Client: An exposed cysteine, the first of the pair typical of glutaredoxins, marks this site on a glutaredoxin domain-containing protein from Bacillales.

The target is: MEIIVYSTKHCIYCKKQKQFLLGKGMAFEERDIHENEEFFQEFKELGGYGTPFTIIKENGNIVSKILGFNQKKLEDELTK

The starting minibinder, of 89 residues, is: GPFAGPALLIDDDGNQYQIEREEGKARVIKLSKKTGEIREVSPEEAIEVAEEMLERLRKHYSEEDEDVREIIEYVEEALEEAKKQYASQ

Predicted starting complex, target first:
């Protein structure tokens, strides 16, 4: 399971989600869309409209896209 | 829907908008990418922002996608809340 979070520096919900994932002991990669234009382009191509935007991959395939800090959906994906 | 949660909206220029919805009221906080200015927008500006975001969502995404439809519904609800706030001034 690979977790990628598209975020920005001033995103309160991104900070809350980070604390939630860390509290669950889950590894994830942060991709700041303001600091890296390639990440901003990826974000838009994947259908991002806001942050946090979370991509979950299994075996290199996208199995979930989560819009915003959705704790219930994150928990559901993490317990599968 | 169940996949959507609290988020900061990001426009095509990278500006951030925080929509806070509480007790049927919406507050919109803008962060300008270019200048770094942070301010609460007026109810009139909040309406304009929501309408622009809806236009862009519909232009760039198919409403046949359930995820996109749920996002559109969220922004539409915020728009209606902002309209009520503007009308009550």
């Amino acid at each position: 399971m690979e977790i990628i979070v598209y975020s920005t520096k001033h995103c309160i919900y991104c900070k809350k989600q980070k604390q939630f994932l860390l509290g669950k002991g889950m590894a994830f990669e942060e991709r700041d869309i303001h600091e890296n234009e390639e990440f901003f382009q990826e974000f838009k191509e994947l259908g991002g409209y806001g942050t946090p935007f979370t991509i979950i991959k299994e075996n290199g395939n996208i199995v979930s896209k989560i819009l915003g800090f959705n704790q219930k959906k994150l928990e559901d994906e993490l317990t599968k | 829907g169940p996949f959507a949660g609290p988020a900061l909206l990001i426009d095509d220029d990278g500006n951030q908008y925080q929509i806070e919805r509480e007790e049927g009221k919406a507050r919109v906080i803008k962060l300008s990418k270019k200048t770094g200015e942070i301010r609460e927008v007026s109810p009139e500006e909040a309406i304009e922002v929501a309408e622009e975001m809806l236009e862009r969502l519909r232009k760039h995404y198919s409403e046949e996608d359930e995820d996109v439809r749920e996002i559109i519904e969220y922004v539409e609800e915020a728009l209606e809340e902002a309209k009520k706030q503007y009308a009550s001034q």

How do they meet?

Consultant: Every structure and outcome here is computed, so each is plausible but unconfirmed by measurement. The backbones of binder L8 and I10 hydrogen-bond to those of target T51 and Y49. Nearby binder strands meet target T8, H10 and H34, while the binder's helices rest against target Y49 and L67.

Client: What does Y61F do, in a binder loop?

Consultant: Predicted affinity is about the same. The tyrosine lies against target G47, and phenylalanine, lacking the hydroxyl, also reaches F53, K65 and L67. The wider contact brings no clear benefit, so the start remains the running best.

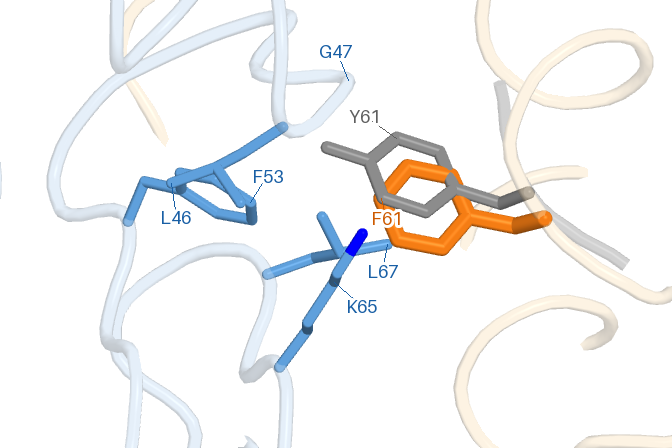
Binder Y61F near target G47, F53, K65 and L67, with the old binder laid onto the new pose, the old side chain gray, the new one orange and target residues blue. The close-ups each come from a single predicted structure, whose polar contacts are dashed; the description keeps to bonds found in a majority of the models.

Client: And G14Y, in the binder's second strand?

Consultant: That swap is disfavored by the calculation. The glycine backbone hydrogen-bonds to target H34, whereas the variant has no reliable placement on the target. There may be too little room for a ring.

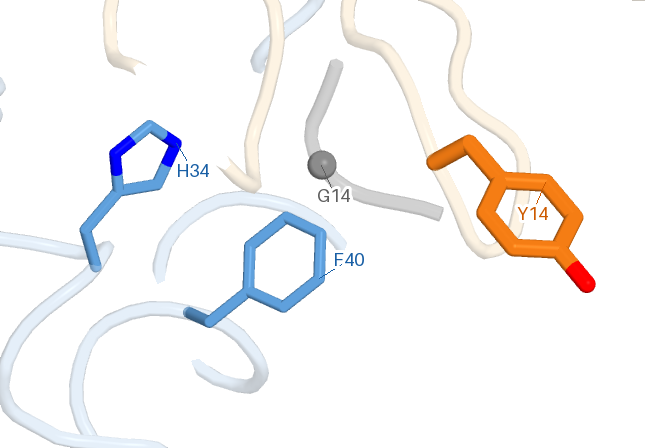
Binder G14Y laid onto the earlier pose, beside target H34 and F40.

Client: How about I10Y, in the first strand?

Consultant: It is predicted to bind worse. Isoleucine nestles among target I33, F40, F43, G50 and T51. The tyrosine variant's binding mode is uncertain, but this largely nonpolar pocket probably suits a compact hydrocarbon better than a long ring with a polar tip.

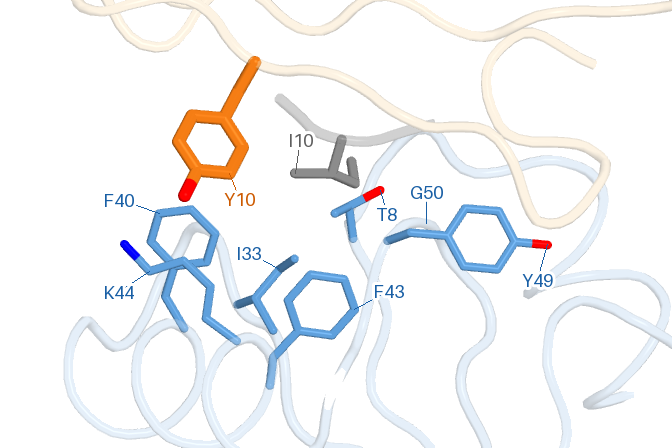
Binder I10Y laid onto the earlier pose, among target I33, F40, F43 and G50.

Client: What happens with Q16L, in the second strand?

Consultant: Predicted affinity falls. Glutamine hydrogen-bonds to target T8, which leucine's side chain cannot do. That is a plausible cause, though the variant yields no dependable structure to inspect.

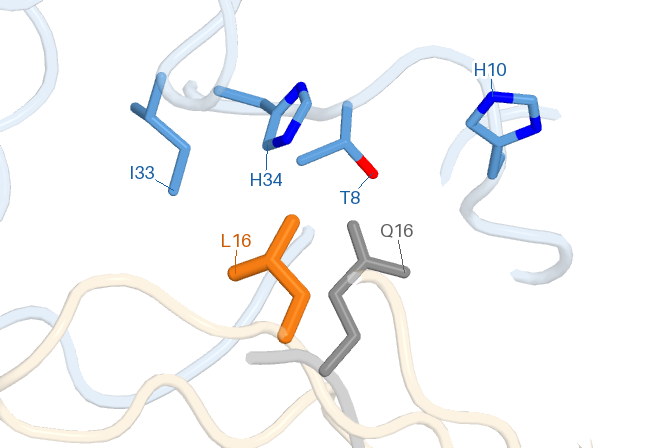
Binder Q16L with target T8, H10, I33 and H34.

Client: Does the loop swap D12G matter?

Consultant: The calculation is essentially indifferent. Both residues only graze target F40 and K44. Binder Y61 takes over from L9 against target Y49, and binder I10 loses touch with target F40. The swap is not kept.

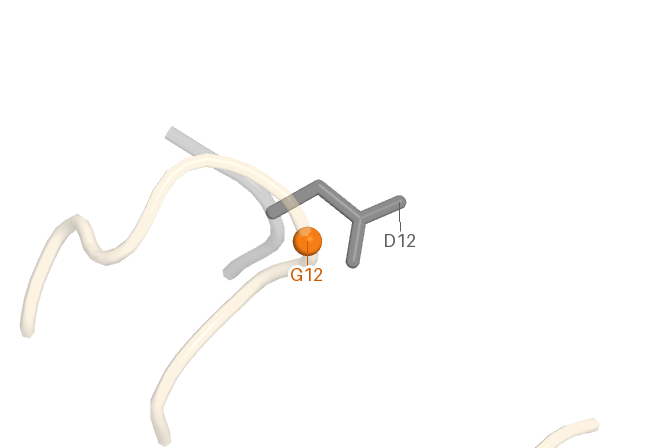
Binder D12G, with no target residue near enough to be drawn.

Client: What about I71R, in the second helix?

Consultant: That is a predicted loss. Isoleucine makes a nonpolar contact with target L67, and with arginine no convincing complex emerges. A charged group is probably a poor partner for that leucine.

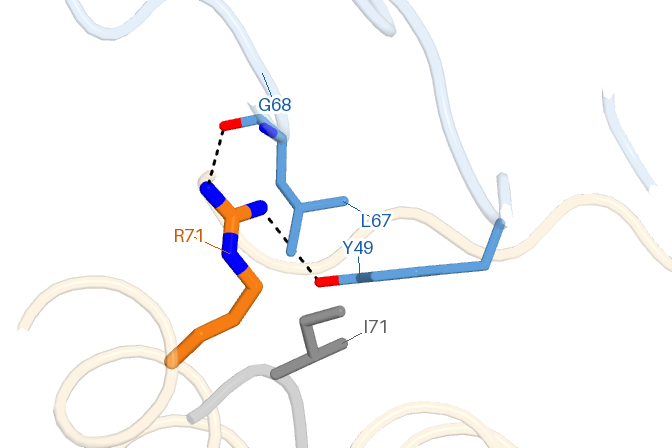
Binder I71R near target Y49, L67 and G68.

Client: And L8F, in the loop before the first strand?

Consultant: The variant is predicted to bind worse. Leucine sits against target C11 while its backbone pairs with T51. The modelling cannot settle how the variant docks, but a rigid, bulkier ring might crowd that pairing.

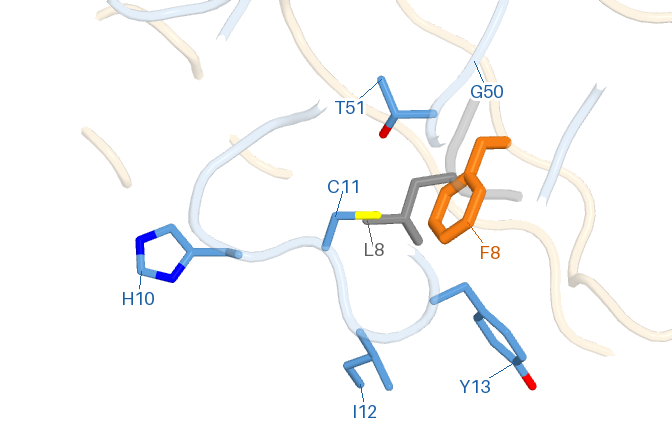
Binder L8F beside target C11, Y13 and T51.

Client: How does Q16Y fare?

Consultant: The calculation disfavors it, and leaves its position on the target unresolved. Tyrosine can form hydrogen bonds, but its hydroxyl presumably lies in the wrong place to reproduce glutamine's bond to target T8.

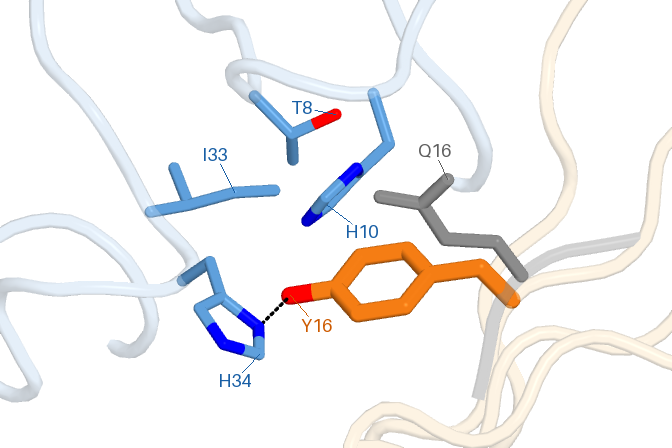
Binder Q16Y with target T8, H10, I33 and H34.

Client: What comes of R56K, in the first helix?

Consultant: Predicted affinity rises, and this variant becomes the running best. Arginine has no consistent target contact, whereas lysine leans on target Y49, perhaps laying its flexible hydrocarbon stem along the ring. Binder H60 also gains target Y49, L31 gains target H34, and K33 gains target F40, while binder L9 and I10 let go of Y49 and F40, respectively. With the charge unchanged, the benefit may come from this broader repacking.

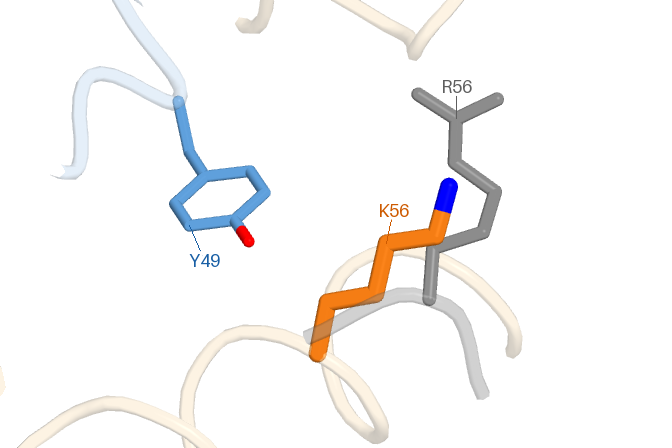
Binder R56K beside target Y49.

Client: With K56 in place, what does the loop swap P6Y do?

Consultant: Predicted affinity holds level, so proline stays. Either residue rests on target Y13 and forms a backbone hydrogen bond with F69, suggesting that proline's rigidity is dispensable. A new salt bridge from binder D65 to target K73 makes no evident difference.

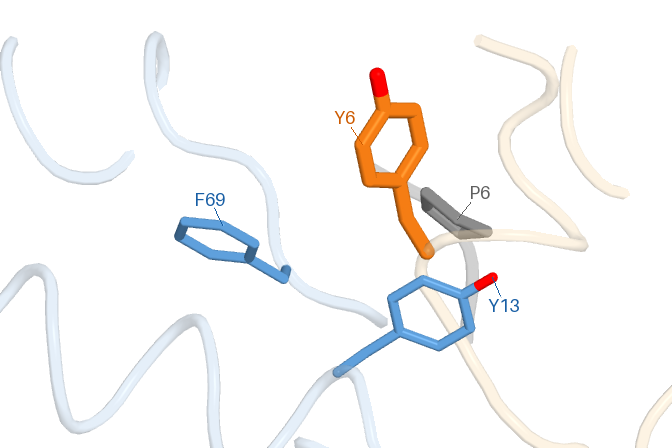
Binder P6Y with target Y13 and F69.

Client: And D67E, in the second helix?

Consultant: There is no real predicted change, and it is not kept. Aspartate hydrogen-bonds to target N70 and lies against K73 in a salt bridge. The longer glutamate merely brushes N70, so those polar contacts seem to be worth little overall.

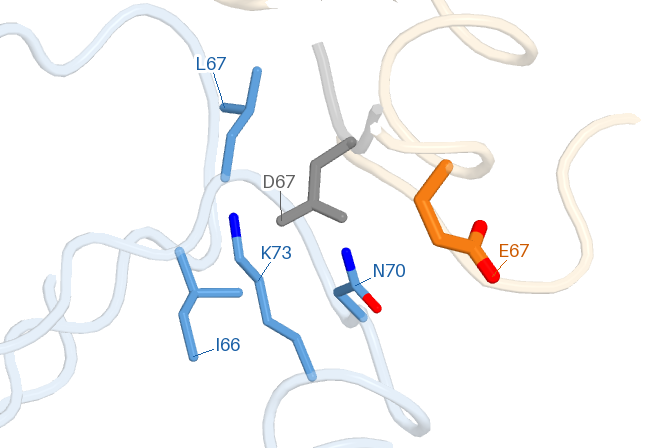
Binder D67E near target L67, N70 and K73.

Client: What about D67S at the same position?

Consultant: It is favored by the calculation and joins K56 in the running best. Serine gives up aspartate's polar bonds and simply sits against target N70. Binder D65 now pairs with target K73, and the binder's G5 backbone hydrogen-bonds to target Y13, although binder P6 loses contact with that ring. A small neutral residue may let the neighboring loops settle more comfortably.

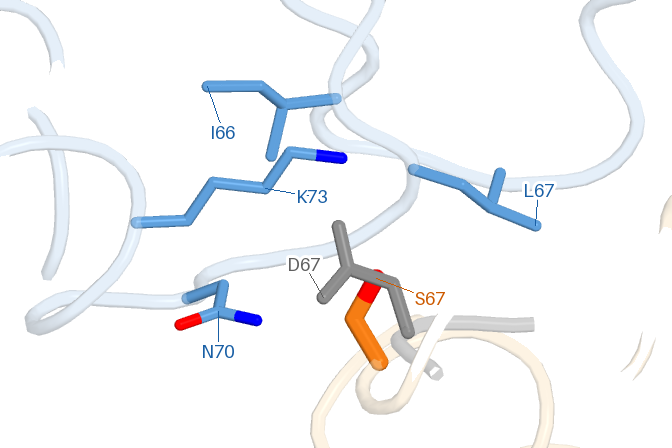
Binder D67S near target L67, N70 and K73.

Client: How does L8N do on that background?

Consultant: It brings a predicted gain and is carried forward. Asparagine sheds leucine's packing against target C11 and Y13 but keeps the backbone bond to T51. Binder Q16 adds packing against target T8 and a hydrogen bond to T51, and binder I38 reaches target H10. Given the phenylalanine result, a compact side chain here may allow its neighbors to approach more closely.

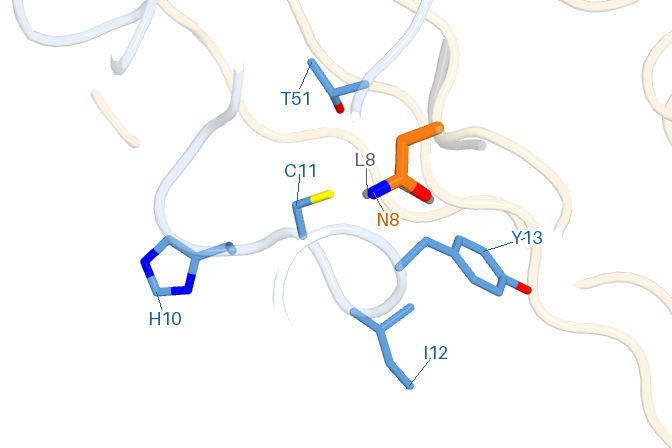
Binder L8N beside target H10, C11, Y13 and T51.

Client: What does A4L do, in the N-terminal loop?

Consultant: Predicted binding is much the same, so alanine stays. It skims target F69 and N70, while leucine skims Y13. Neither is substantially buried against the target, which may explain the tolerance.

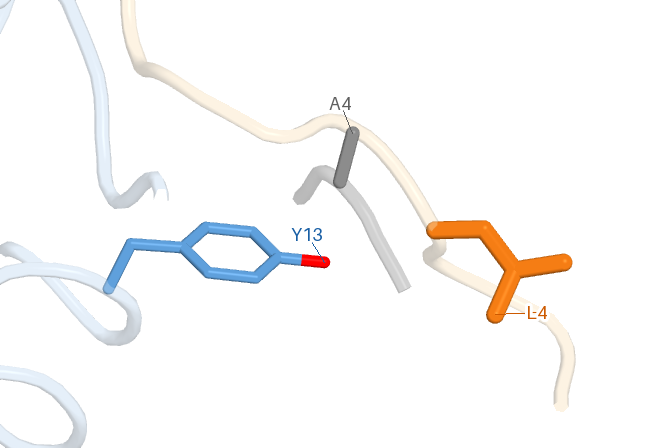
Binder A4L near target Y13, with the old binder laid onto the new pose.

Client: And A7I, further along that loop?

Consultant: The calculation has no clear preference, and the running best stands. Alanine lightly touches target Y13, G50, T51 and G68, while isoleucine finds no lasting partner. Binder Q16 also loses its packing against target T8 and its bond to T51, so the contacts do not explain the even outcome.

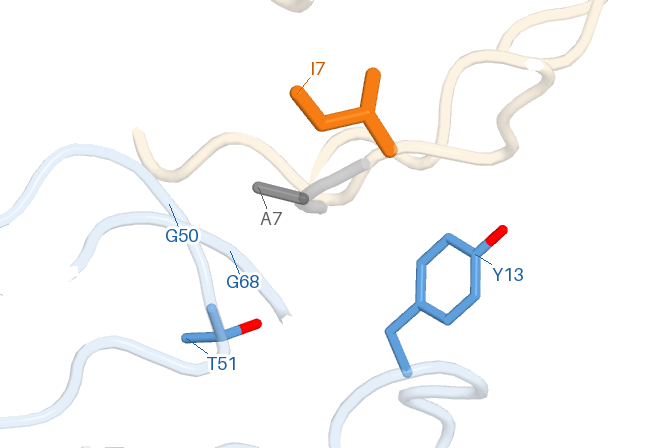
Binder A7I with target Y13, G50, T51 and G68.

Client: What happens with Q16F?

Consultant: Predicted affinity falls sharply. In the running best, glutamine hydrogen-bonds to target T8, T51 and the backbone of H10. Phenylalanine presses against T8, H10 and C11 but supplies none of those bonds, probably leaving polar groups covered and unpaired. Binder G14 also loses its bond to target H34, and binder M53 leaves target Y49.

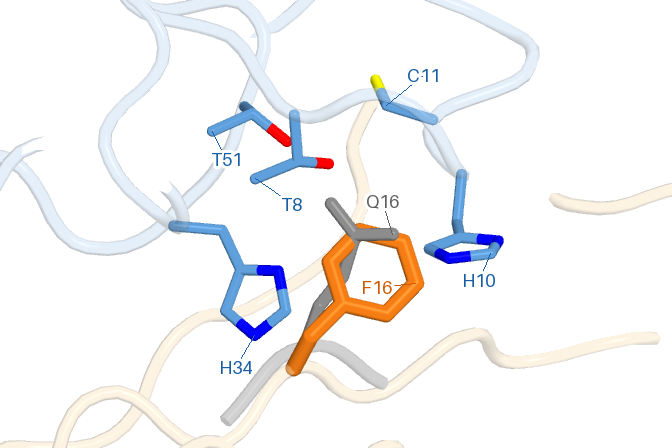
Binder Q16F among target T8, H10, C11, H34 and T51.

Client: And Q16I?

Consultant: That is a large predicted loss, so glutamine stays. Isoleucine trades the hydrogen bonds for packing against target T8 and H34. Binder G14 again loses its bond to target H34, and binder K33 stops packing against target H34 and F40. K33 does bond to the backbones of target I33 and H34, and binder N8 meets target C11, but these apparently cannot replace the amide's network.

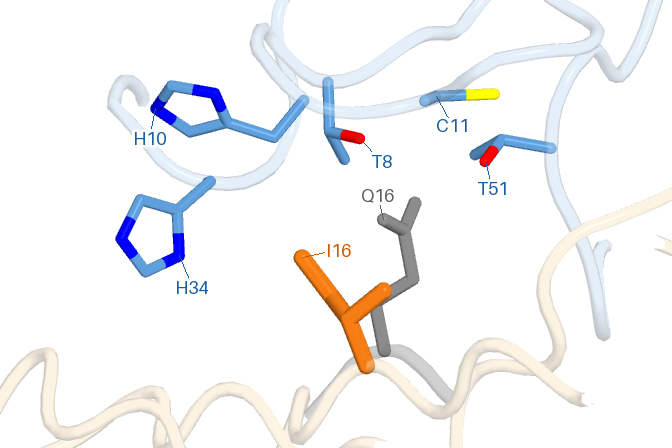
Binder Q16I among target T8, H10, C11, H34 and T51.

Client: Which design comes out best overall?

Consultant: The one carrying R56K, D67S and L8N. It is predicted to bind far better than the start, and its interface is modelled with confidence.

Its sequence is: GPFAGPANLIDDDGNQYQIEREEGKARVIKLSKKTGEIREVSPEEAIEVAEEMLEKLRKHYSEEDESVREIIEYVEEALEEAKKQYASQ

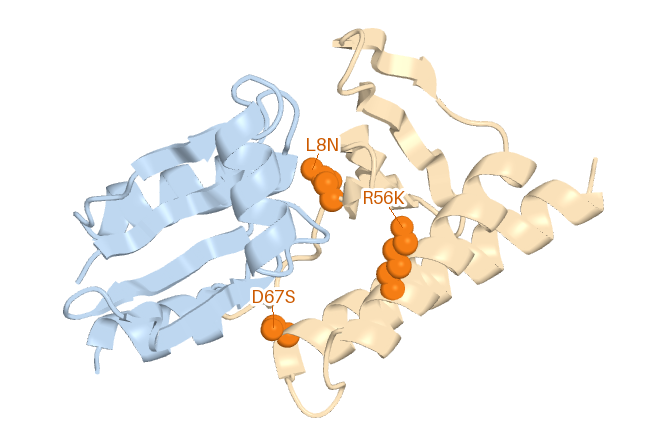
The whole final complex, with the target pale blue, the binder pale orange and the side chains changed by L8N, R56K and D67S as orange spheres.

Client: So what does this target want from a binder?

Consultant: The predictions favor backbone pairing with target Y49 and T51, supported by binder I10, a branched hydrocarbon in the pocket by target I33 and F43, and binder Q16, an amide linking target T8, H10 and T51. Around that center, they favor glycine at binder position 14 beside target H34, lysine at 56 against target Y49, and a nonpolar residue at 71 against target L67. Compact, neutral polar residues do best among those tried at binder positions 8 and 67.

They argue against aromatic rings at binder positions 8, 10 and 14, arginine at 71, and especially hydrophobic or aromatic replacements for Q16. The swaps tried at binder loop positions 4, 6, 7, 12 and 61 make little difference. On this target, the calculation generally favors preserving the central hydrogen bonds over adding hydrophobic bulk.